# Side-chain substitutions in a minibinder against ferredoxin-1

The site on cyanobacterial ferredoxin-1 posed a problem of mixed chemistry: a short, partly nonpolar helix lay beside a strand and a polar, charged loop, and a binder had to accommodate all three. Each mutant of an 88-residue minibinder was made from the running best and compared with it. All structures and effects on binding were computed, not measured.

Target sequence: MTVYQVRLINEAQGLDCTIPVPDDQYILDIAKDNGIRLPSGCEQGDCSVCVAKLLNGQVDQREQKFLRPAEIALGYTVTCVAYPRSDCTLYTHQEQVLYQSSLYHQPNSD

Starting binder: SEEEIEEELKIIILTIIIEMMRNGMSPEEIIEIIEALIEFAEENGLKEIVTVLNGILYVIENMDEEALEELIEELMEYIRKVEEERNN

Predicted starting complex, target first:
């Protein structure tokens, strides 16, 4: 088990903190354990409520069921089912940005 | 500007990768090229390009052929929209 430093930022939310996340734990779960209030919804990887954008580093979100491949490639991350795979920085509260920038923007569950 | 140059380079790199995928290059060959591009981007401090290249690599290595076909189509549309916005 490796522990990565995960930086969570969003200036509009007053958020800039770094938390230690084991590589076998979800980023959202550890953020909650550290008292950081992040959006959460289904927590099963099939909605967009907890979406953040990866600014650097790597995650593994093998269980996610909402994002399309190009959104994953552009860095969108379903934090409720994302494991860190390096030290990384995530820009939080990105659900609206995802919909505004999406190639297919509708908030649906296809 | 340096930001404009990085954005232009991102589009060029994405276009090259899409063309490699559409021309039937093997996933293994594409992975090797993407890894070299990541090294180049890291050496030059092109953080957004590194992030996008790692994202593409993730899809290639961890998702199925259907997901890869979706990636190609969606990236082509993304590039088309970016270029359309520049020309307007």
């Amino acid at each position: 088990m490796t522990v990565y430093q995960v930086r969570l930022i969003n200036e509009a939310q007053g958020l800039d903190c770094t938390i230690p996340v084991p590589d076998d734990q979800y980023i959202l779960d550890i953020a909650k354990d550290n008292g950081i209030r992040l959006p959460s919804g289904c927590e099963q990887g099939d909605c967009s409520v907890c979406v953040a954008k990866l600014l650097n580093g790597q995650v593994d979100q093998r269980e996610q069921k909402f994002l399309r491949p190009a959104e994953i490639a552009l860095g969108y991350t379903v934090t409720c089912v994302a494991y860190p795979r390096s030290d990384c920085t995530l820009y939080t509260h990105q659900e609206q940005v995802l919909y505004q920038s999406s190639l297919y923007h509708q908030p649906n569950s296809d | 500007s340096e930001e404009e140059i990085e954005e232009e380079l991102k589009i060029i790199i994405l276009t090259i990768i899409i063309e490699m995928m559409r021309n039937g290059m093997s996933p293994e060959e594409i992975i090797e090229i993407i890894e070299a591009l990541i090294e180049f981007a890291e050496e030059n401090g092109l953080k957004e390009i590194v992030t996008v290249l790692n994202g593409i690599l993730y899809v290639i290595e961890n998702m199925d052929e259907e997901a890869l076909e979706e990636l190609i189509e969606e990236l082509m549309e993304y590039i088309r929209k970016v270029e359309e916005e520049r020309n307007n």

## G55N

Binder G55, in helix 3, only grazed target I72 and A73. With asparagine, the mutant came out far ahead in the prediction and became the running best. N55 hydrogen-bonded to the backbone of both residues and packed against A73, while binder V59 shifted from target P69 to I72. The amide probably satisfied backbone groups exposed near the end of the target helix.

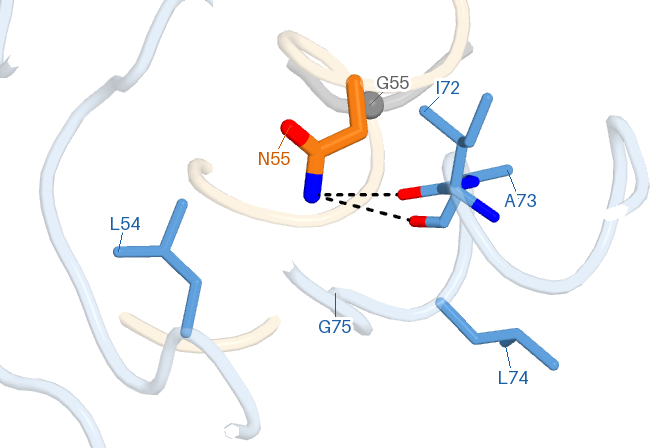
G55N near target I72 and A73, with the old side chain gray, the new one orange and target residues blue. The close-ups each come from a single predicted structure, whose polar contacts are dashed; some don't hold up in repeat predictions, and the text doesn't count them.

## M63I

Binder M63, in a loop, rested against target I72. Isoleucine lowered the predicted affinity and was discarded. It met target P69 instead, and binder E70 lost its contact with that proline. The shorter, branched side chain may have fitted less easily than flexible methionine.

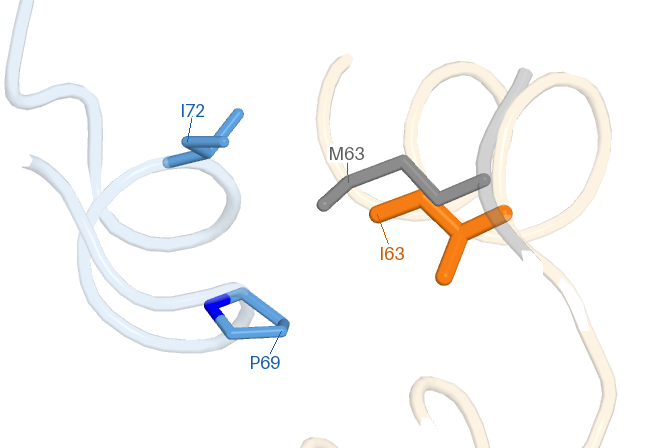
M63I with target P69 and I72.

## Y78R

Binder Y78, in helix 4, lay against target L74. The arginine mutant was far less likely to bind, by the model, and was dropped. No reliable binding arrangement emerged, suggesting that the leucine needed a broad, uncharged partner.

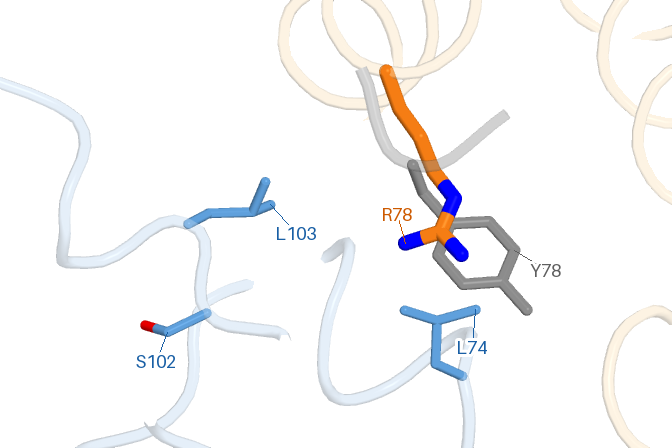
Y78R with target L74, S102 and L103.

## N55L

Binder N55 hydrogen-bonded to the backbone of target I72 and A73. Leucine was predicted to be strongly deleterious, so asparagine stayed. The complex could not be modelled with confidence. Although similar in size, leucine would presumably have covered those backbone groups without bonding to them.

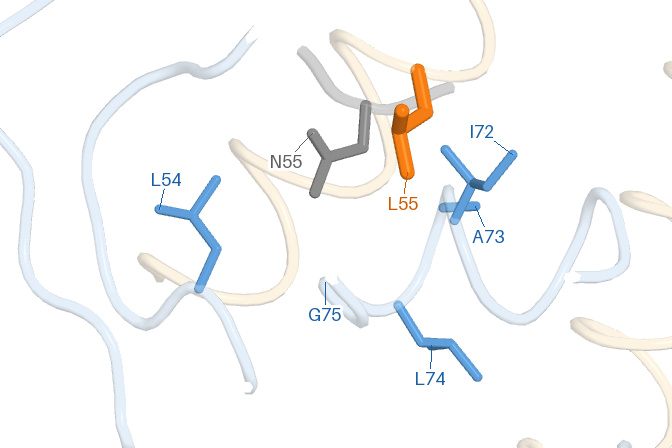
N55L laid onto the earlier design's pose, near target I72 and A73.

## T51V

Binder T51, in helix 3, contacted target L54, L55 and N56 and hydrogen-bonded to the L55 backbone. The valine mutant outperformed the running best in silico and replaced it. V51 packed against L54 and N56, while both the threonine's hydrogen bond and the bond from binder N55 to target A73 disappeared. Valine swaps a hydroxyl for a methyl within the same shape, so nonpolar packing apparently mattered more here.

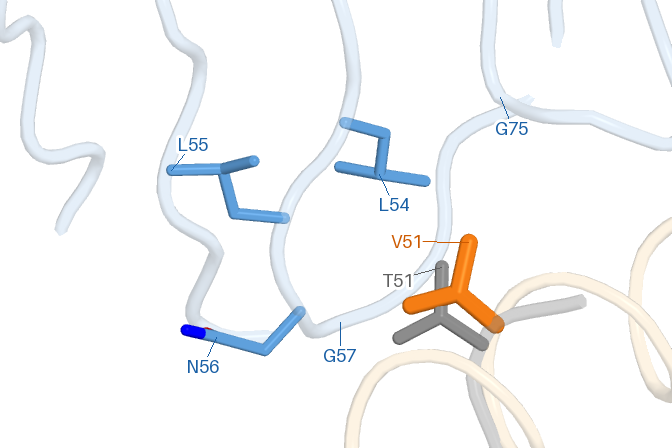
T51V with target L54, L55 and N56.

## Y58W

Binder Y58, in helix 3, hydrogen-bonded to target D60 and the R62 backbone. Predicted affinity was higher with tryptophan, which was carried forward. W58 gave up both bonds and lay against target Q61, R62 and I72. Its larger ring probably buried more surface between loop and helix, outweighing bonds that competed with water.

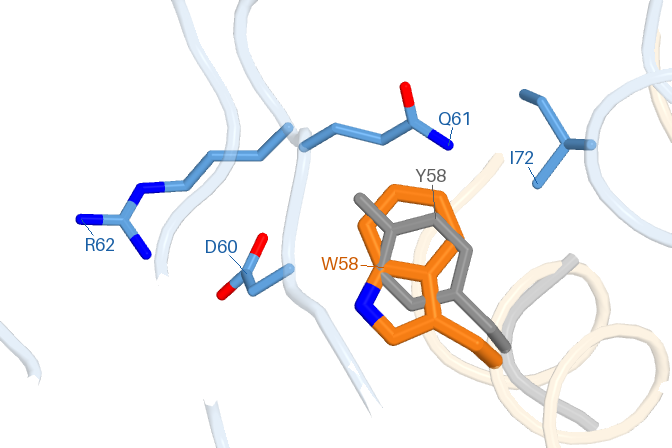
Y58W with target D60, Q61, R62 and I72.

## L71F

Binder L71, in helix 4, covered target P69 and A70. The phenylalanine mutant came out behind in the prediction and was not kept. F71 retained both contacts and added target A73, while binder M63 gained contact with P69. These additions did not explain the loss, though the rigid ring may have been crowded.

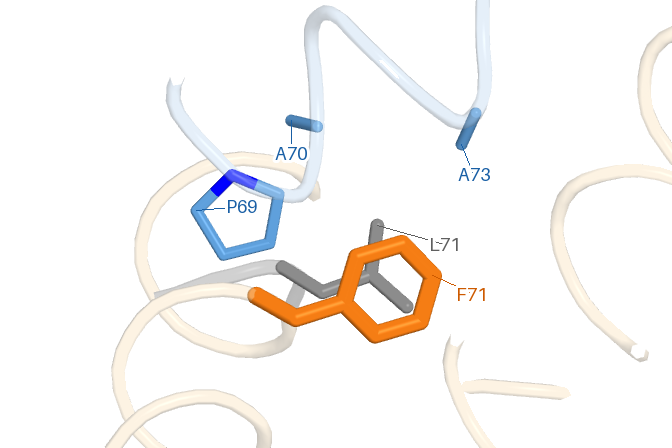
L71F with target P69, A70 and A73.

## K47I

Binder K47, in helix 3, made only glancing contact with target L55. Isoleucine was predicted to be neutral, and lysine remained. I47 packed against target N56, a contact perhaps too peripheral to matter.

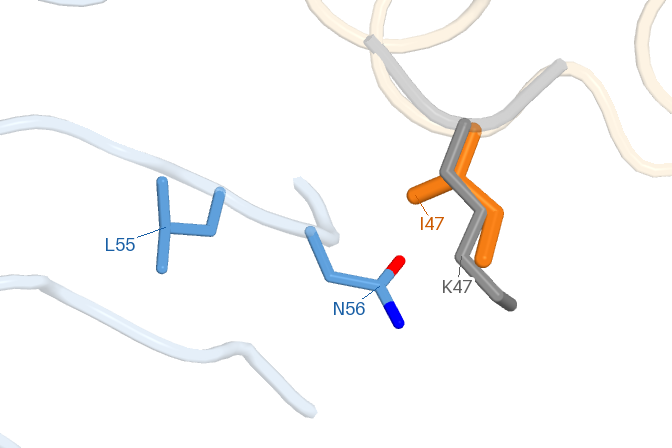
K47I with target L55 and N56.

## M63Y

In the running best, binder M63 only brushed target P69 and I72. Tyrosine underperformed in silico and was set aside. Y63 made equally faint contact with target Q64 and I72, leaving the loss unexplained. As with isoleucine, a stiffer side chain may have suited this loop less well.

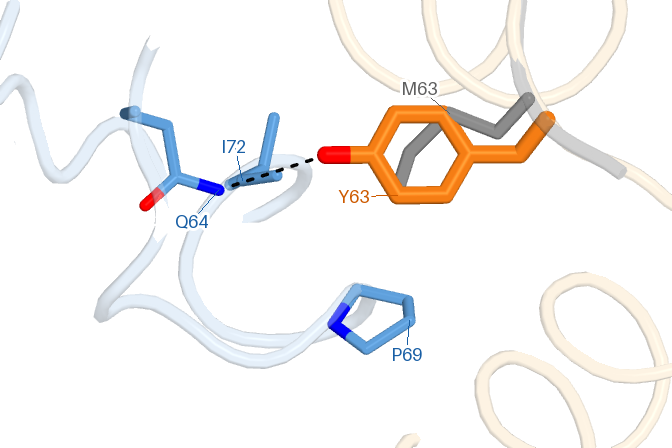
M63Y with target Q64, P69 and I72.

## K81R

Binder K81, in helix 4, scarcely reached target S101. Predicted affinity was essentially unchanged with arginine, which was not adopted. R81 packed against S101 and hydrogen-bonded to its backbone, but solvent exposure may have left that bond worth little.

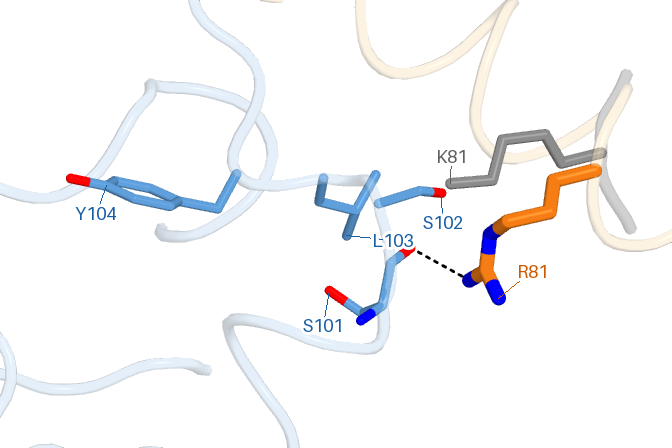
K81R with target S101 through Y104.

## E74Q

Binder E74, in helix 4, contacted target R68 and A70 and hydrogen-bonded to the A70 backbone. The glutamine mutant came out level in the prediction, so glutamate stayed. Q74 preserved all these interactions, implying that negative charge was dispensable despite the nearby arginine.

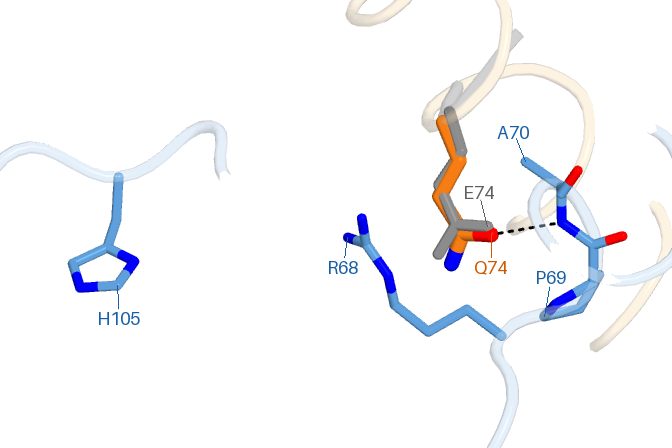
E74Q with target R68, P69 and A70.

## V51N

Binder V51 sat against target L54, L55 and N56. By the model, the asparagine mutant was less likely to bind, and valine was retained. N51 hydrogen-bonded to the L54 backbone but lost the packing. Binder N54 lost contact with target Q58, and binder N55 left target I72 to bond with the A73 backbone. Together with T51V, this suggested that nonpolar fit counted for more than hydrogen bonding at this position.

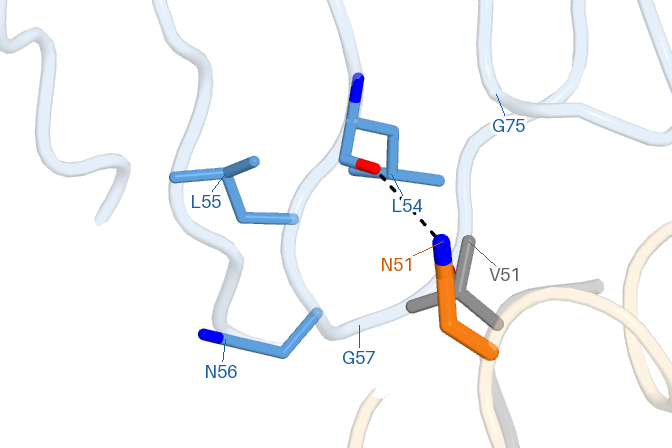
V51N with target L54, L55 and N56.

## E70I

Binder E70, in helix 4, leaned on target P69. Isoleucine performed about equally in silico and was not taken forward. It kept the same contact, which apparently required little more than a few side-chain carbons.

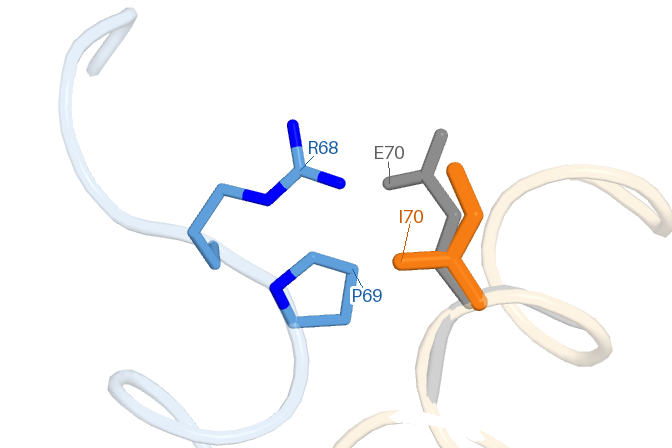
E70I with target R68 and P69.

## N55W

Binder N55 now packed against target I72 and A73 and hydrogen-bonded to the I72 backbone. Predicted affinity was far lower with tryptophan, and the mutant was rejected. As with leucine, the model found no dependable placement. The indole was probably too bulky and could not reproduce the small amide's bonding geometry.

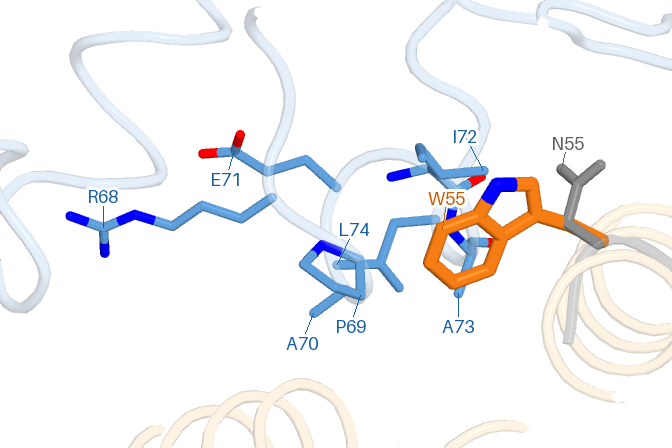
N55W laid onto the earlier design's pose, near target I72, A73 and L74.

## L75V

Binder L75, in helix 4, touched target A70. Valine was predicted to be deleterious and was discarded. V75 held no persistent contact with the target, probably because it was too short to reach the alanine.

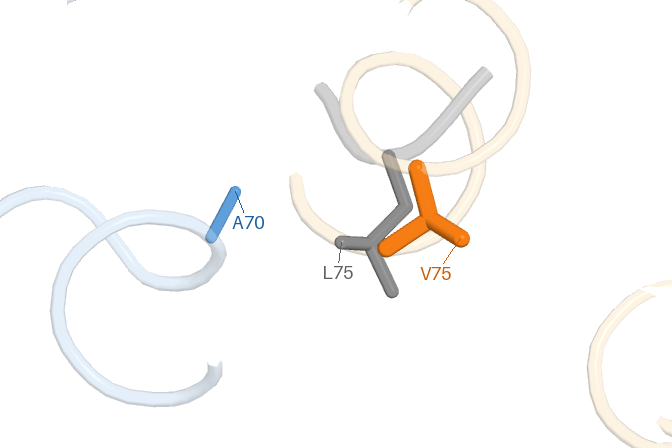
L75V with target A70.

## E74K

Binder E74 still contacted target R68 and A70 and bonded to the A70 backbone. The lysine mutant came out behind in the prediction, leaving the running best unchanged. K74 packed against target A70 and L103 but lost R68 and the hydrogen bond. Unlike glutamate and glutamine, lysine cannot accept such a bond, and its charge may also have been repelled by R68.

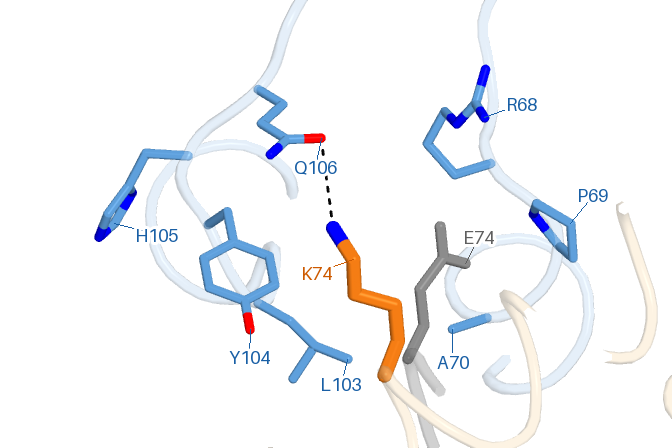
E74K with target R68, A70 and L103.

## The resulting design

The overall best was T51V+G55N+Y58W. It came out far ahead of the starting binder in the prediction, and its interface was modelled with confidence.

Final binder: SEEEIEEELKIIILTIIIEMMRNGMSPEEIIEIIEALIEFAEENGLKEIVVVLNNILWVIENMDEEALEELIEELMEYIRKVEEERNN

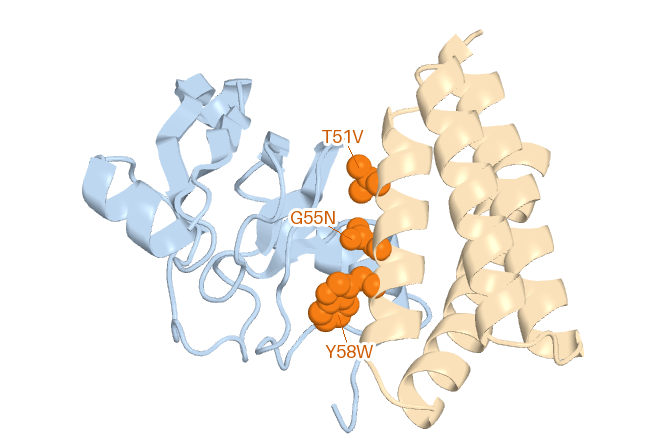
The final complex, with the target pale blue, the binder pale orange and side chains that differ from the start as orange spheres.

## What the target asks of a binder

On binder helix 3, the predictions favored a small amide at 55 to bond with the target backbone at I72, a nonpolar branched residue at 51 against target L54 to N56, and a large aromatic at 58 spanning target Q61, R62 and I72. On helix 4, they favored leucines at 71 and 75 over target A70, tyrosine at 78 against target L74, and a hydrogen-bond acceptor, glutamate or glutamine, at 74. Methionine was preferred at binder 63, while binder 47, 70 and 81 each tolerated the one alternative tried.

The predictions weighed most heavily against leucine or tryptophan at binder 55 and arginine at 78. They also disfavored asparagine at 51, isoleucine or tyrosine at 63, phenylalanine at 71, lysine at 74 and valine at 75. Added contacts alone did not ensure higher predicted affinity; the favored side chains appeared to match the local target surface in both size and polarity.